Side-chain swaps in a minibinder against a SnoaL-like domain-containing protein

The target, a SnoaL-like domain-containing protein from Actinoplanes (possibly just one domain of it): MAEPSGPWRLDDFESKLHEWGPTVPLPGEVYADIKRWITTRTDRPRGNAVLVDGEENVWQAPVTYLPDLDSGLQRVVCAYRIIEAEHRIVCELFAVLPTSIGAEAGP

The starting design, an 82-residue minibinder: SSEELRAFQKELRALLREFAQELEEGEDPEEAEKKVKKKMKRRLKKAKKKSGKKISKKMTKYLKYMIKVLKYLINYVRHLLQ

Modelled complex:
């Protein structure tokens, strides 16, 4: 276990989700997936995330896929700032991407 | 109205998809961003003519959000493609 002790405090994730969600039709199961992903930040703030250059400790991560109803899969991503001194993570935004963007880091 | 705002948001999401496709095709990210921002601003201008003050304010806020998304997406894609 390399991370400092204690879970990270998560700020603005729920409020940003509520503000953003109505701008994109999200099925209930996708909301559940996003909420589950949010909790993963309490233990692994940098898991499956990349640093954003030129920003102060801002990270981006893929969150989940949207169901394919009539077209290709789309991906939900999140950007957030890690404040080390306060053991806090602050959500900057959620967004939806086509599946071909943001997937290149893995296979 | 609410429907006007949703239609505007849908139009901007379509422009975001166009932007993503241009990046996939190897378009210069700086030029693609400039082009899509122009399109989004043009759509805001047109949409505001048909909308009340309250709805126009929400549209402007959504455009500012989308511009932020463009910048973060460019940075994300650059690091994934490195």
């Amino acid at each position: 276990m390399a991370e400092p002790s204690g879970p990270w405090r998560l700020d603005d994730f729920e409020s940003k989700l509520h503000e953003w969600g109505p701008t994109v039709p999200l099925p209930g199961e996708v909301y559940a997936d996003i909420k589950r992903w949010i909790t993963t930040r309490t233990d692994r703030p940098r898991g499956n995330a990349v640093l954003v250059d030129g920003e102060e400790n801002v990270w981006q991560a893929p969150v989940t896929y949207l169901p394919d109803l009539d077209s290709g899969l789309q991906r939900v991503v999140c950007a957030y700032r890690i404040i080390e001194a306060e053991h806090r993570i602050v959500c900057e935004l959620f967004a939806v991407l086509p599946t071909s963007i943001g997937a290149e880091a893995g296979p | 109205s609410s429907e006007e705002l949703r239609a505007f948001q849908k139009e901007l999401r379509a422009l975001l998809r166009e932007f993503a496709q241009e990046l996939e095709e190897g378009e210069d990210p700086e030029e693609a961003e400039k082009k899509v921002k122009k399109k989004m601003k043009r759509r805001l201008k047109k949409a505001k003519k048909k909308s009340g003050k309250k709805i126009s304010k929400k549209m402007t806020k959504y455009l500012k959000y989308m511009i932020k998304v463009l910048k973060y997406l460019i940075n994300y894609v650059r690091h994934l493609l490195q």

The site centered on target strands carrying Gln60, Leu93, Ala95 and Leu97, flanked by a helical stretch around Trp20 and Thr23 and by loops bearing Val52 and Ile101. The binder laid its third helix across this surface, with its first helix alongside. Every structure and outcome here was computed, and no affinity was measured. Each trial was compared with the parent sequence, meaning the best design up to that point.

Trial 1 was Q9F, in the binder's first helix, where Gln9 rested against the target's Thr23. The swap was predicted to be neutral for binding and was not kept. Phe9 lay against the same threonine, so the ring apparently added little. Elsewhere, binder Arg13 gained a salt bridge to target Asp70, while binder Tyr65 lost its hydrogen bond to target Trp20.

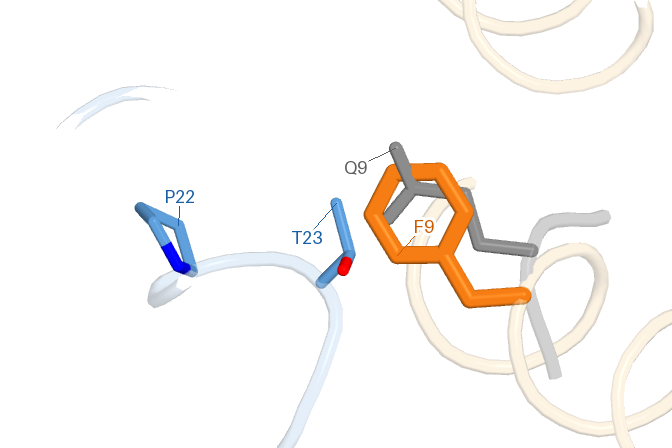
Q9F near Pro22 and Thr23, with the old side chain in gray, the new one in orange and target residues in blue. Dashes in these pictures mark polar contacts in a single prediction; the discussion ignores those that don't recur across predictions.

Trial 2 was R6Y+Y65W. Binder Arg6 had no stable contact, whereas Tyr65, in the third helix, packed against target Trp20 and hydrogen-bonded to both it and the Phe94 backbone. The pair strongly disfavored predicted binding, leaving no reliable pose. Tryptophan may have been too bulky at 65, though the swaps could not be judged separately.

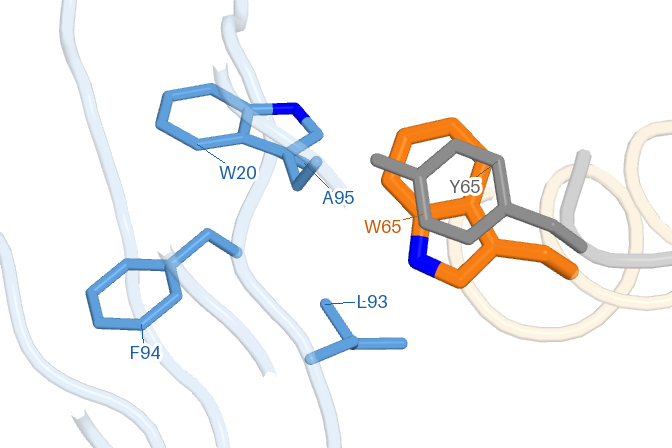
Y65W with target Trp20, Leu93, Phe94 and Ala95.

Trial 3 was Y72N+H79R, both in the third helix. Tyr72 packed against target Val52 and Leu93, with its backbone hydrogen-bonded to Gln60, and His79 only grazed target Leu51 and Asp53. When the pair was modeled, the complex was greatly destabilized and its arrangement became uncertain. Losing the ring's hydrophobic packing was a plausible cause, but this trial could not clear H79R.

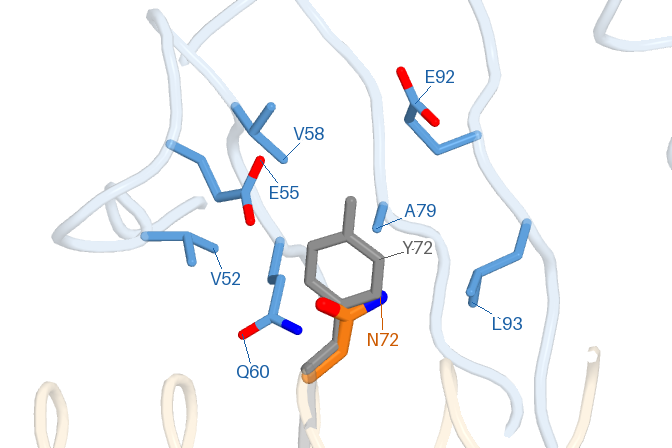
Y72N laid onto the parent's pose, near target Val52, Gln60 and Leu93.

Trial 4 was L16I+Y65E, changing a first-helix leucine that brushed target Val96 and the tyrosine anchored at target Trp20 and Phe94. The pair was likely very detrimental to binding, and no credible pose emerged. A carboxylate would be costly to bury beside those residues, although the branched isoleucine might also have contributed.

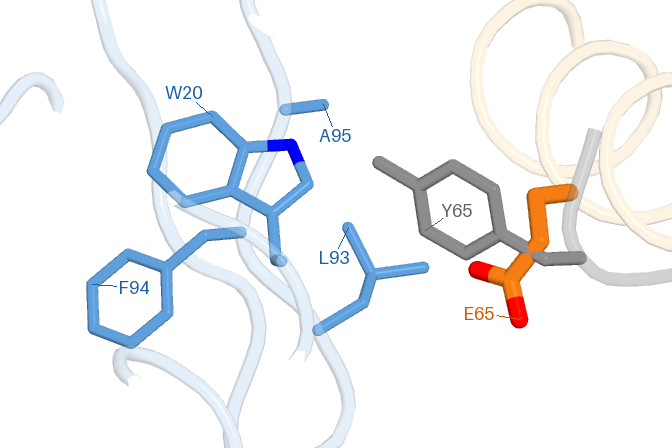
Y65E with target Trp20, Leu93, Phe94 and Ala95.

Trial 5 was Y72R alone, replacing the ring that lay on target Val52 and Leu93. It heavily disfavored binding in the prediction, and the binder could not be placed with confidence. Arginine's charged tip was probably a poor match for that greasy patch.

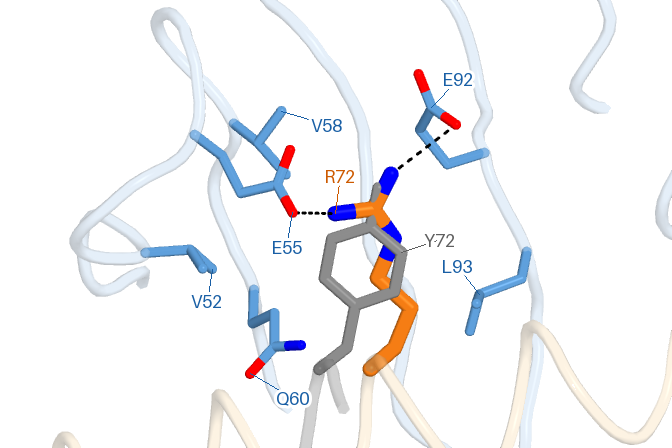
Y72R among target residues including Val52, Glu55, Gln60 and Leu93.

Trial 6 was Q9R+R13Q. Binder Gln9 touched target Thr23, and Arg13 hydrogen-bonded to that residue's backbone. The modeled complex was essentially unaffected, so the parent stayed. Arg9 still touched Thr23, while Gln13 merely skimmed target Val96. Binder Tyr76 traded packing on target Val50 for a hydrogen bond to target Arg75, and binder Tyr62 left Thr23. Either Arg13's bond mattered little or other changes made up for it.

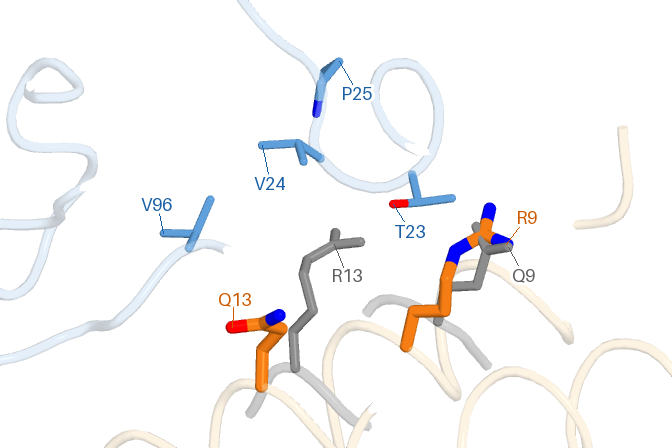
Q9R+R13Q near target Thr23, Val24, Pro25 and Val96.

Trial 7 was V77I, at a third-helix valine packed against target Ile101. Relative to the parent sequence, it was likely neutral for binding, and it was dropped. Ile77 kept the same partner, suggesting that either branched hydrophobe suited the spot. Binder Tyr76 again exchanged target Val50 for Arg75.

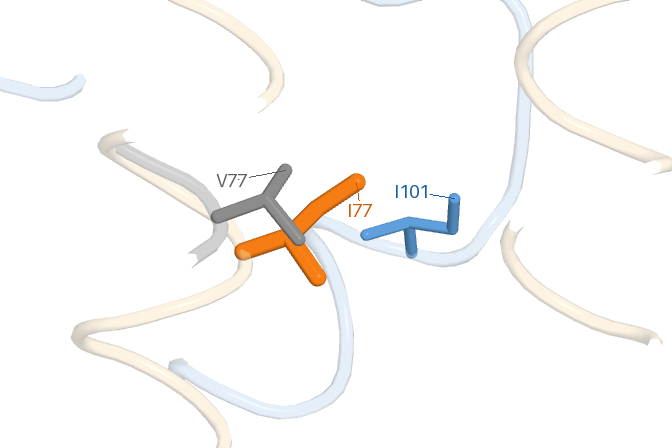
V77I beside target Ile101.

Trial 8 was Y72W, again at the binder tyrosine covering target Val52 and Leu93. The swap sharply disfavored predicted binding and gave no trustworthy pose. Since tryptophan is aromatic and largely nonpolar, its size or shape was the likelier problem.

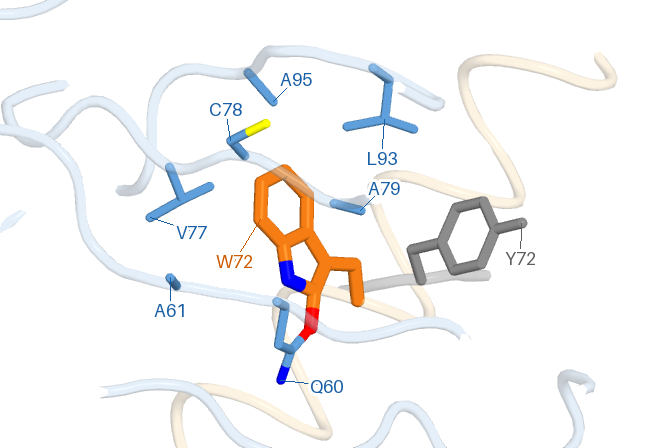
Y72W among target residues including Gln60, Val77, Ala79 and Leu93.

Trial 9 was Y72N on its own, putting a small amide where the ring had met target Val52 and Leu93. The modeled complex was severely destabilized, with no dependable placement. This swap was therefore enough to account for trial 3, presumably because asparagine was too short and polar to cover the patch.

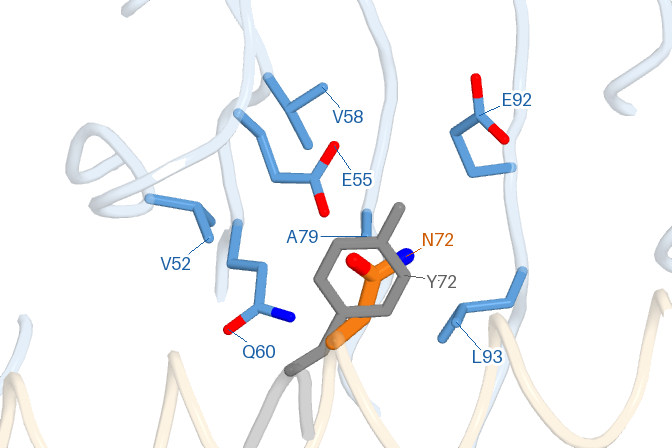
Y72N near target Val52, Gln60, Ala79 and Leu93.

Trial 10 was Y65G, removing the binder side chain that reached target Trp20 and Phe94. It was predicted to be highly detrimental to binding, and the pose could no longer be trusted. Glycine likely left a gap at the interface and may also have loosened the helix.

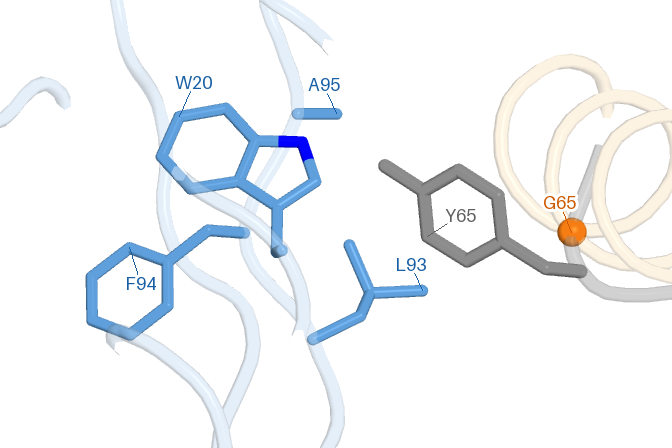
Y65G with target Trp20, Leu93, Phe94 and Ala95.

Trial 11 was Q9R+H79P, changing the glutamine on target Thr23 and the histidine that lightly touched target Leu51 and Asp53. Together they had a neutral influence on predicted binding and were not adopted. Arg9 stayed on Thr23, and Pro79 found no lasting partner. The pose shifted, costing the hydrogen bonds from binder Glu24 to target Ser100 and binder Tyr72 to target Gln60, along with binder Tyr62's packing on Thr23. The contacts did not explain why this cost so little, though proline may be tolerable so near a helix end.

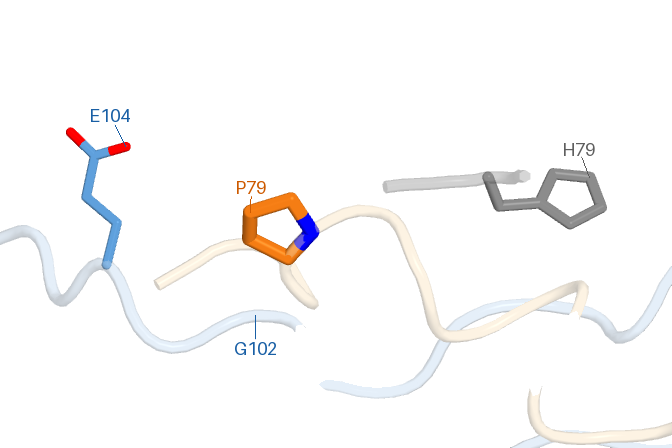
H79P near target Gly102 and Glu104, with the old binder laid onto the new pose.

Trial 12 was Q9R+L80Q. Gln9 sat on target Thr23, and Leu80, near the end of the third helix, lay against target Glu104 and Ala105. When the pair was modeled, the complex was stabilized, and this became the parent sequence. Arg9 retained Thr23, Gln80 only brushed target Gly102, and binder Arg17 gained a salt bridge to target Asp68. A polar residue may have suited the rim better than leucine. Q9R had appeared in two neutral pairs, but neither swap was tested alone, so the credit stayed shared.

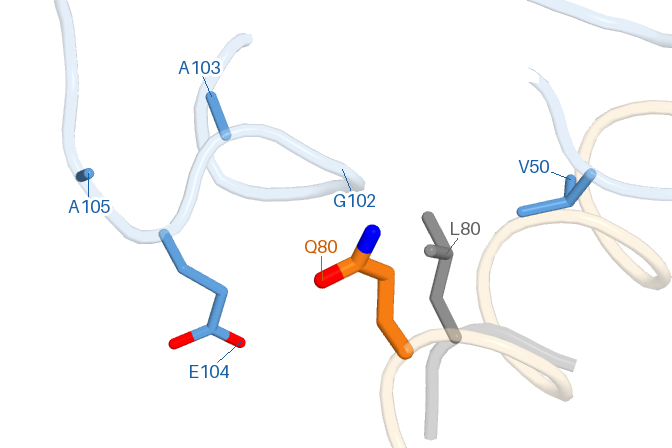
L80Q near target Val50, Gly102, Glu104 and Ala105.

Trial 13 was Y65F+Y76K. In this parent, Tyr65 packed on target Trp20 and Ala95 and kept its hydrogen bonds to Trp20 and the Phe94 backbone, while Tyr76 covered target Gln60, Leu97 and Ile101. The pair was likely very damaging to binding, with no convincing pose left. Phenylalanine removed a polar group and lysine brought a charge to a mostly hydrophobic surface, so either could have been responsible.

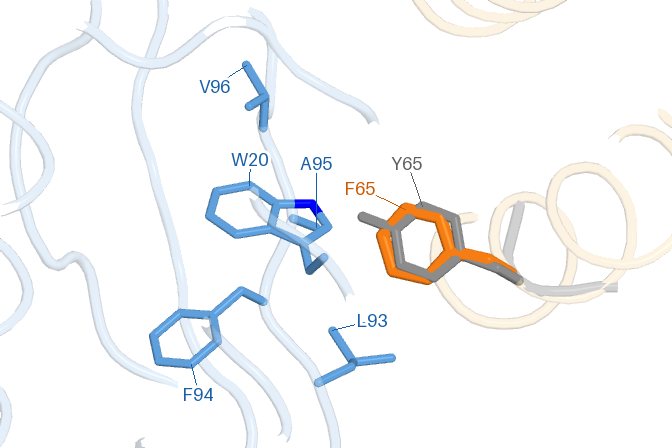
Y65F laid onto the parent's pose, near target Trp20, Phe94 and Ala95.

Trial 14 was Y65H, exchanging the tyrosine at target Trp20, Phe94 and Ala95 for a smaller ring. It favored predicted binding and was carried forward. His65 made only light contact with Trp20 and Phe94, so tyrosine's hydrogen bonds were evidently dispensable. Binder Leu73 gained packing on target Pro98, as did binder Tyr76 on target Arg75, while the links from binder Arg17 to target Asp68 and binder His79 to target Asp53 disappeared. A compact, polar ring may have let the helix settle better while still filling space that glycine left empty.

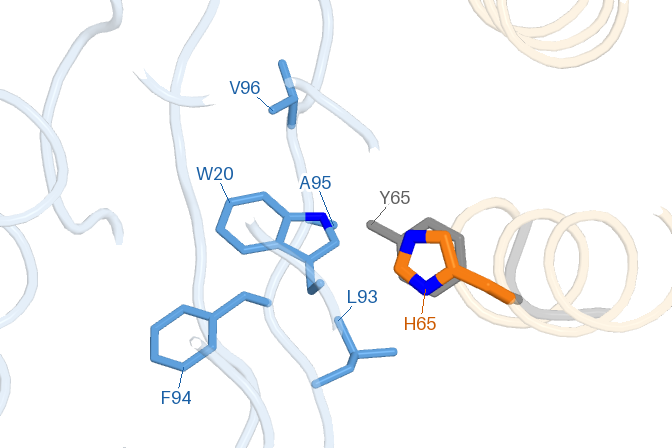
Y65H with target Trp20, Leu93, Phe94, Ala95 and Val96.

Trial 15 was K68L, at a third-helix lysine leaning on target Leu93. The modeled complex was destabilized, and the swap was discarded. Leu68 still packed on Leu93 and binder His79 regained its bond to target Asp53, but binder Ala20 and Leu73 both lost target Pro98. Lysine's stem may already have supplied enough nonpolar contact, with the branched leucine nudging the binder out of position.

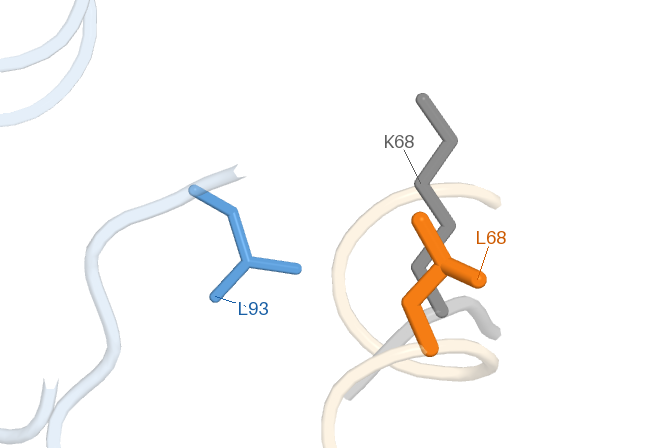
K68L beside target Leu93.

Trial 16 was Y72K. By now Tyr72 packed against target Val52, Gln60, Ala79 and Leu93, with its backbone still bonded to Gln60. Lysine was predicted to be severely detrimental to binding and yielded no reliable pose. As with arginine, burying a charge was the probable difficulty.

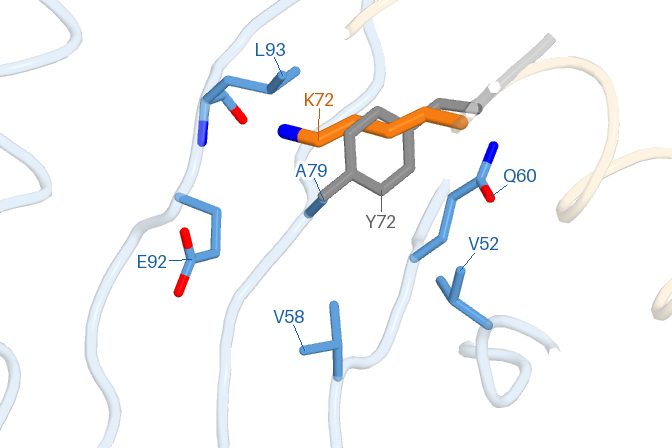
Y72K laid onto the parent's pose, near target Val52, Gln60, Ala79 and Leu93.

Trial 17 was Y72L, at the same tyrosine nestled among target Val52, Gln60, Ala79 and Leu93. It favored binding in the prediction and joined the parent sequence. Leu72 gave up Val52 but kept the other packing and the backbone hydrogen bond. Binder Arg17 came away from target Pro98, and binder Lys68 from Leu93. The pocket seemed to want a medium-sized hydrophobe, which would fit the poor showing of polar Asn, charged Arg and Lys, and bulky Trp.

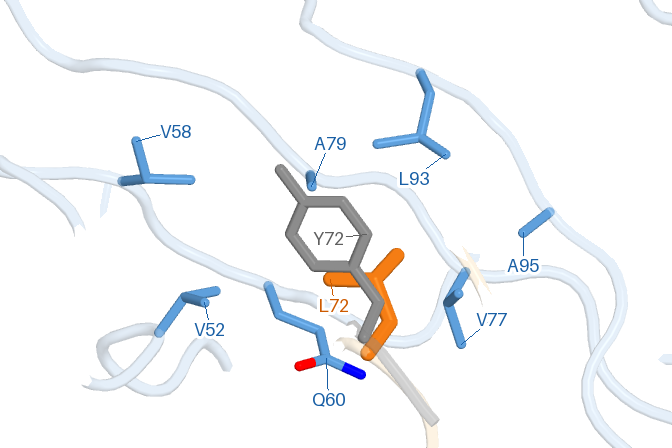
Y72L among target residues including Val52, Gln60, Ala79 and Leu93.

Trial 18 was R9Q+R78N. Binder Arg9 packed on target Thr23, and Arg78, in the third helix, formed a salt bridge with target Asp53. The modeled complex was destabilized, so the parent was retained. Gln9 and Asn78 hardly reached those partners, although binder His79 moved against Asp53. Losing the charge pair was a reasonable explanation, but the reversion at 9 could also have mattered.

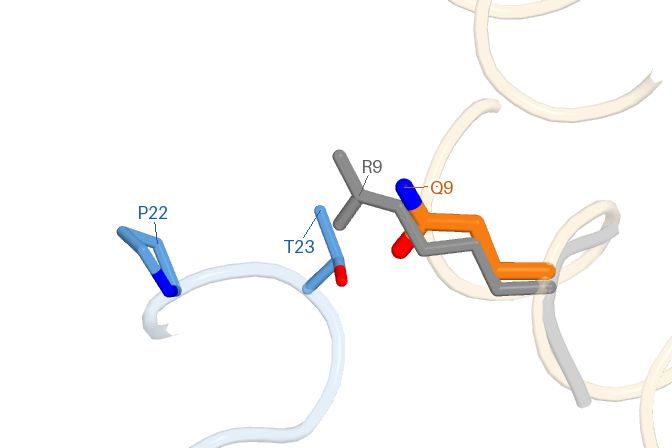
R9Q near target Pro22 and Thr23.

Trial 19 was R17K, at a first-helix arginine that packed against target Ser71 and hydrogen-bonded to its backbone. It was likely neutral for binding and was not kept. Lys17 only grazed target Ser71 and Pro98, suggesting that the bond added little or that keeping the positive charge was enough.

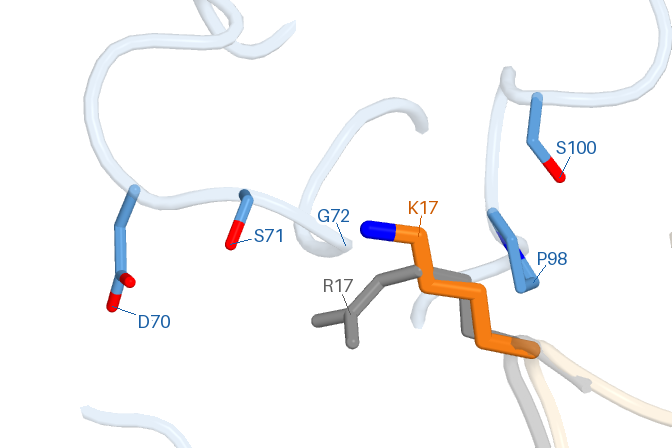
R17K near target Asp70, Ser71, Gly72, Pro98 and Ser100.

The best design overall carried Q9R+Y65H+Y72L+L80Q. It had a confidently modeled interface and was predicted to bind far better than the start.

Its sequence: SSEELRAFRKELRALLREFAQELEEGEDPEEAEKKVKKKMKRRLKKAKKKSGKKISKKMTKYLKHMIKVLKLLINYVRHQLQ

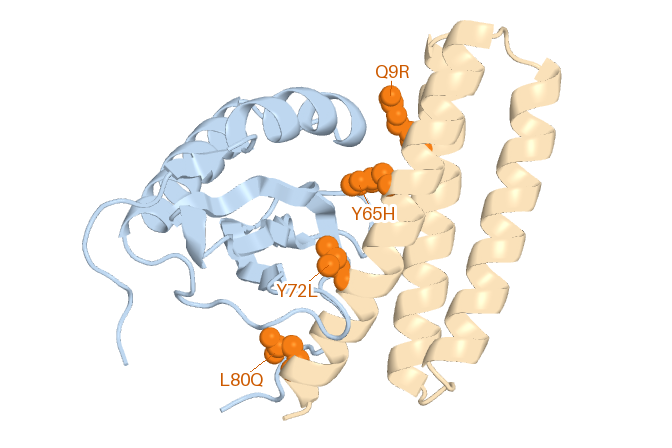
The final complex, with the target in pale blue, the binder in pale orange and the changed side chains as orange spheres.

Taken together, the predictions favored a third helix fitted closely to the target's strands, with binder positions 65 and 72 the most clearly sensitive. At 72 they preferred leucine, packed against target Gln60, Ala79 and Leu93, and tolerated tyrosine. At 65 they preferred histidine over tyrosine, and in the final model it rested on target Ala95. Binder Val69 shared that alanine, while Leu16, Ala20, Leu73, Tyr76 and Val77 covered the hydrophobic stretch of target Leu97, Pro98 and Ile101, though most of these were never varied alone.

Around that core, the favored design kept polar and charged side chains: Lys61 paired with target Glu19, Arg78 with target Asp53, Asn75 bonded to target Gln60 and the neighboring loop, and Arg9 and Gln80 sat at the edges. Positions 9, 17 and 77 each tolerated an alternative. The predictions argued against Asn, Arg, Lys or Trp at 72, glycine at 65 and leucine at 68, and, less certainly because they came in pairs, against Trp, Glu or Phe at 65, lysine at 76 and asparagine at 78.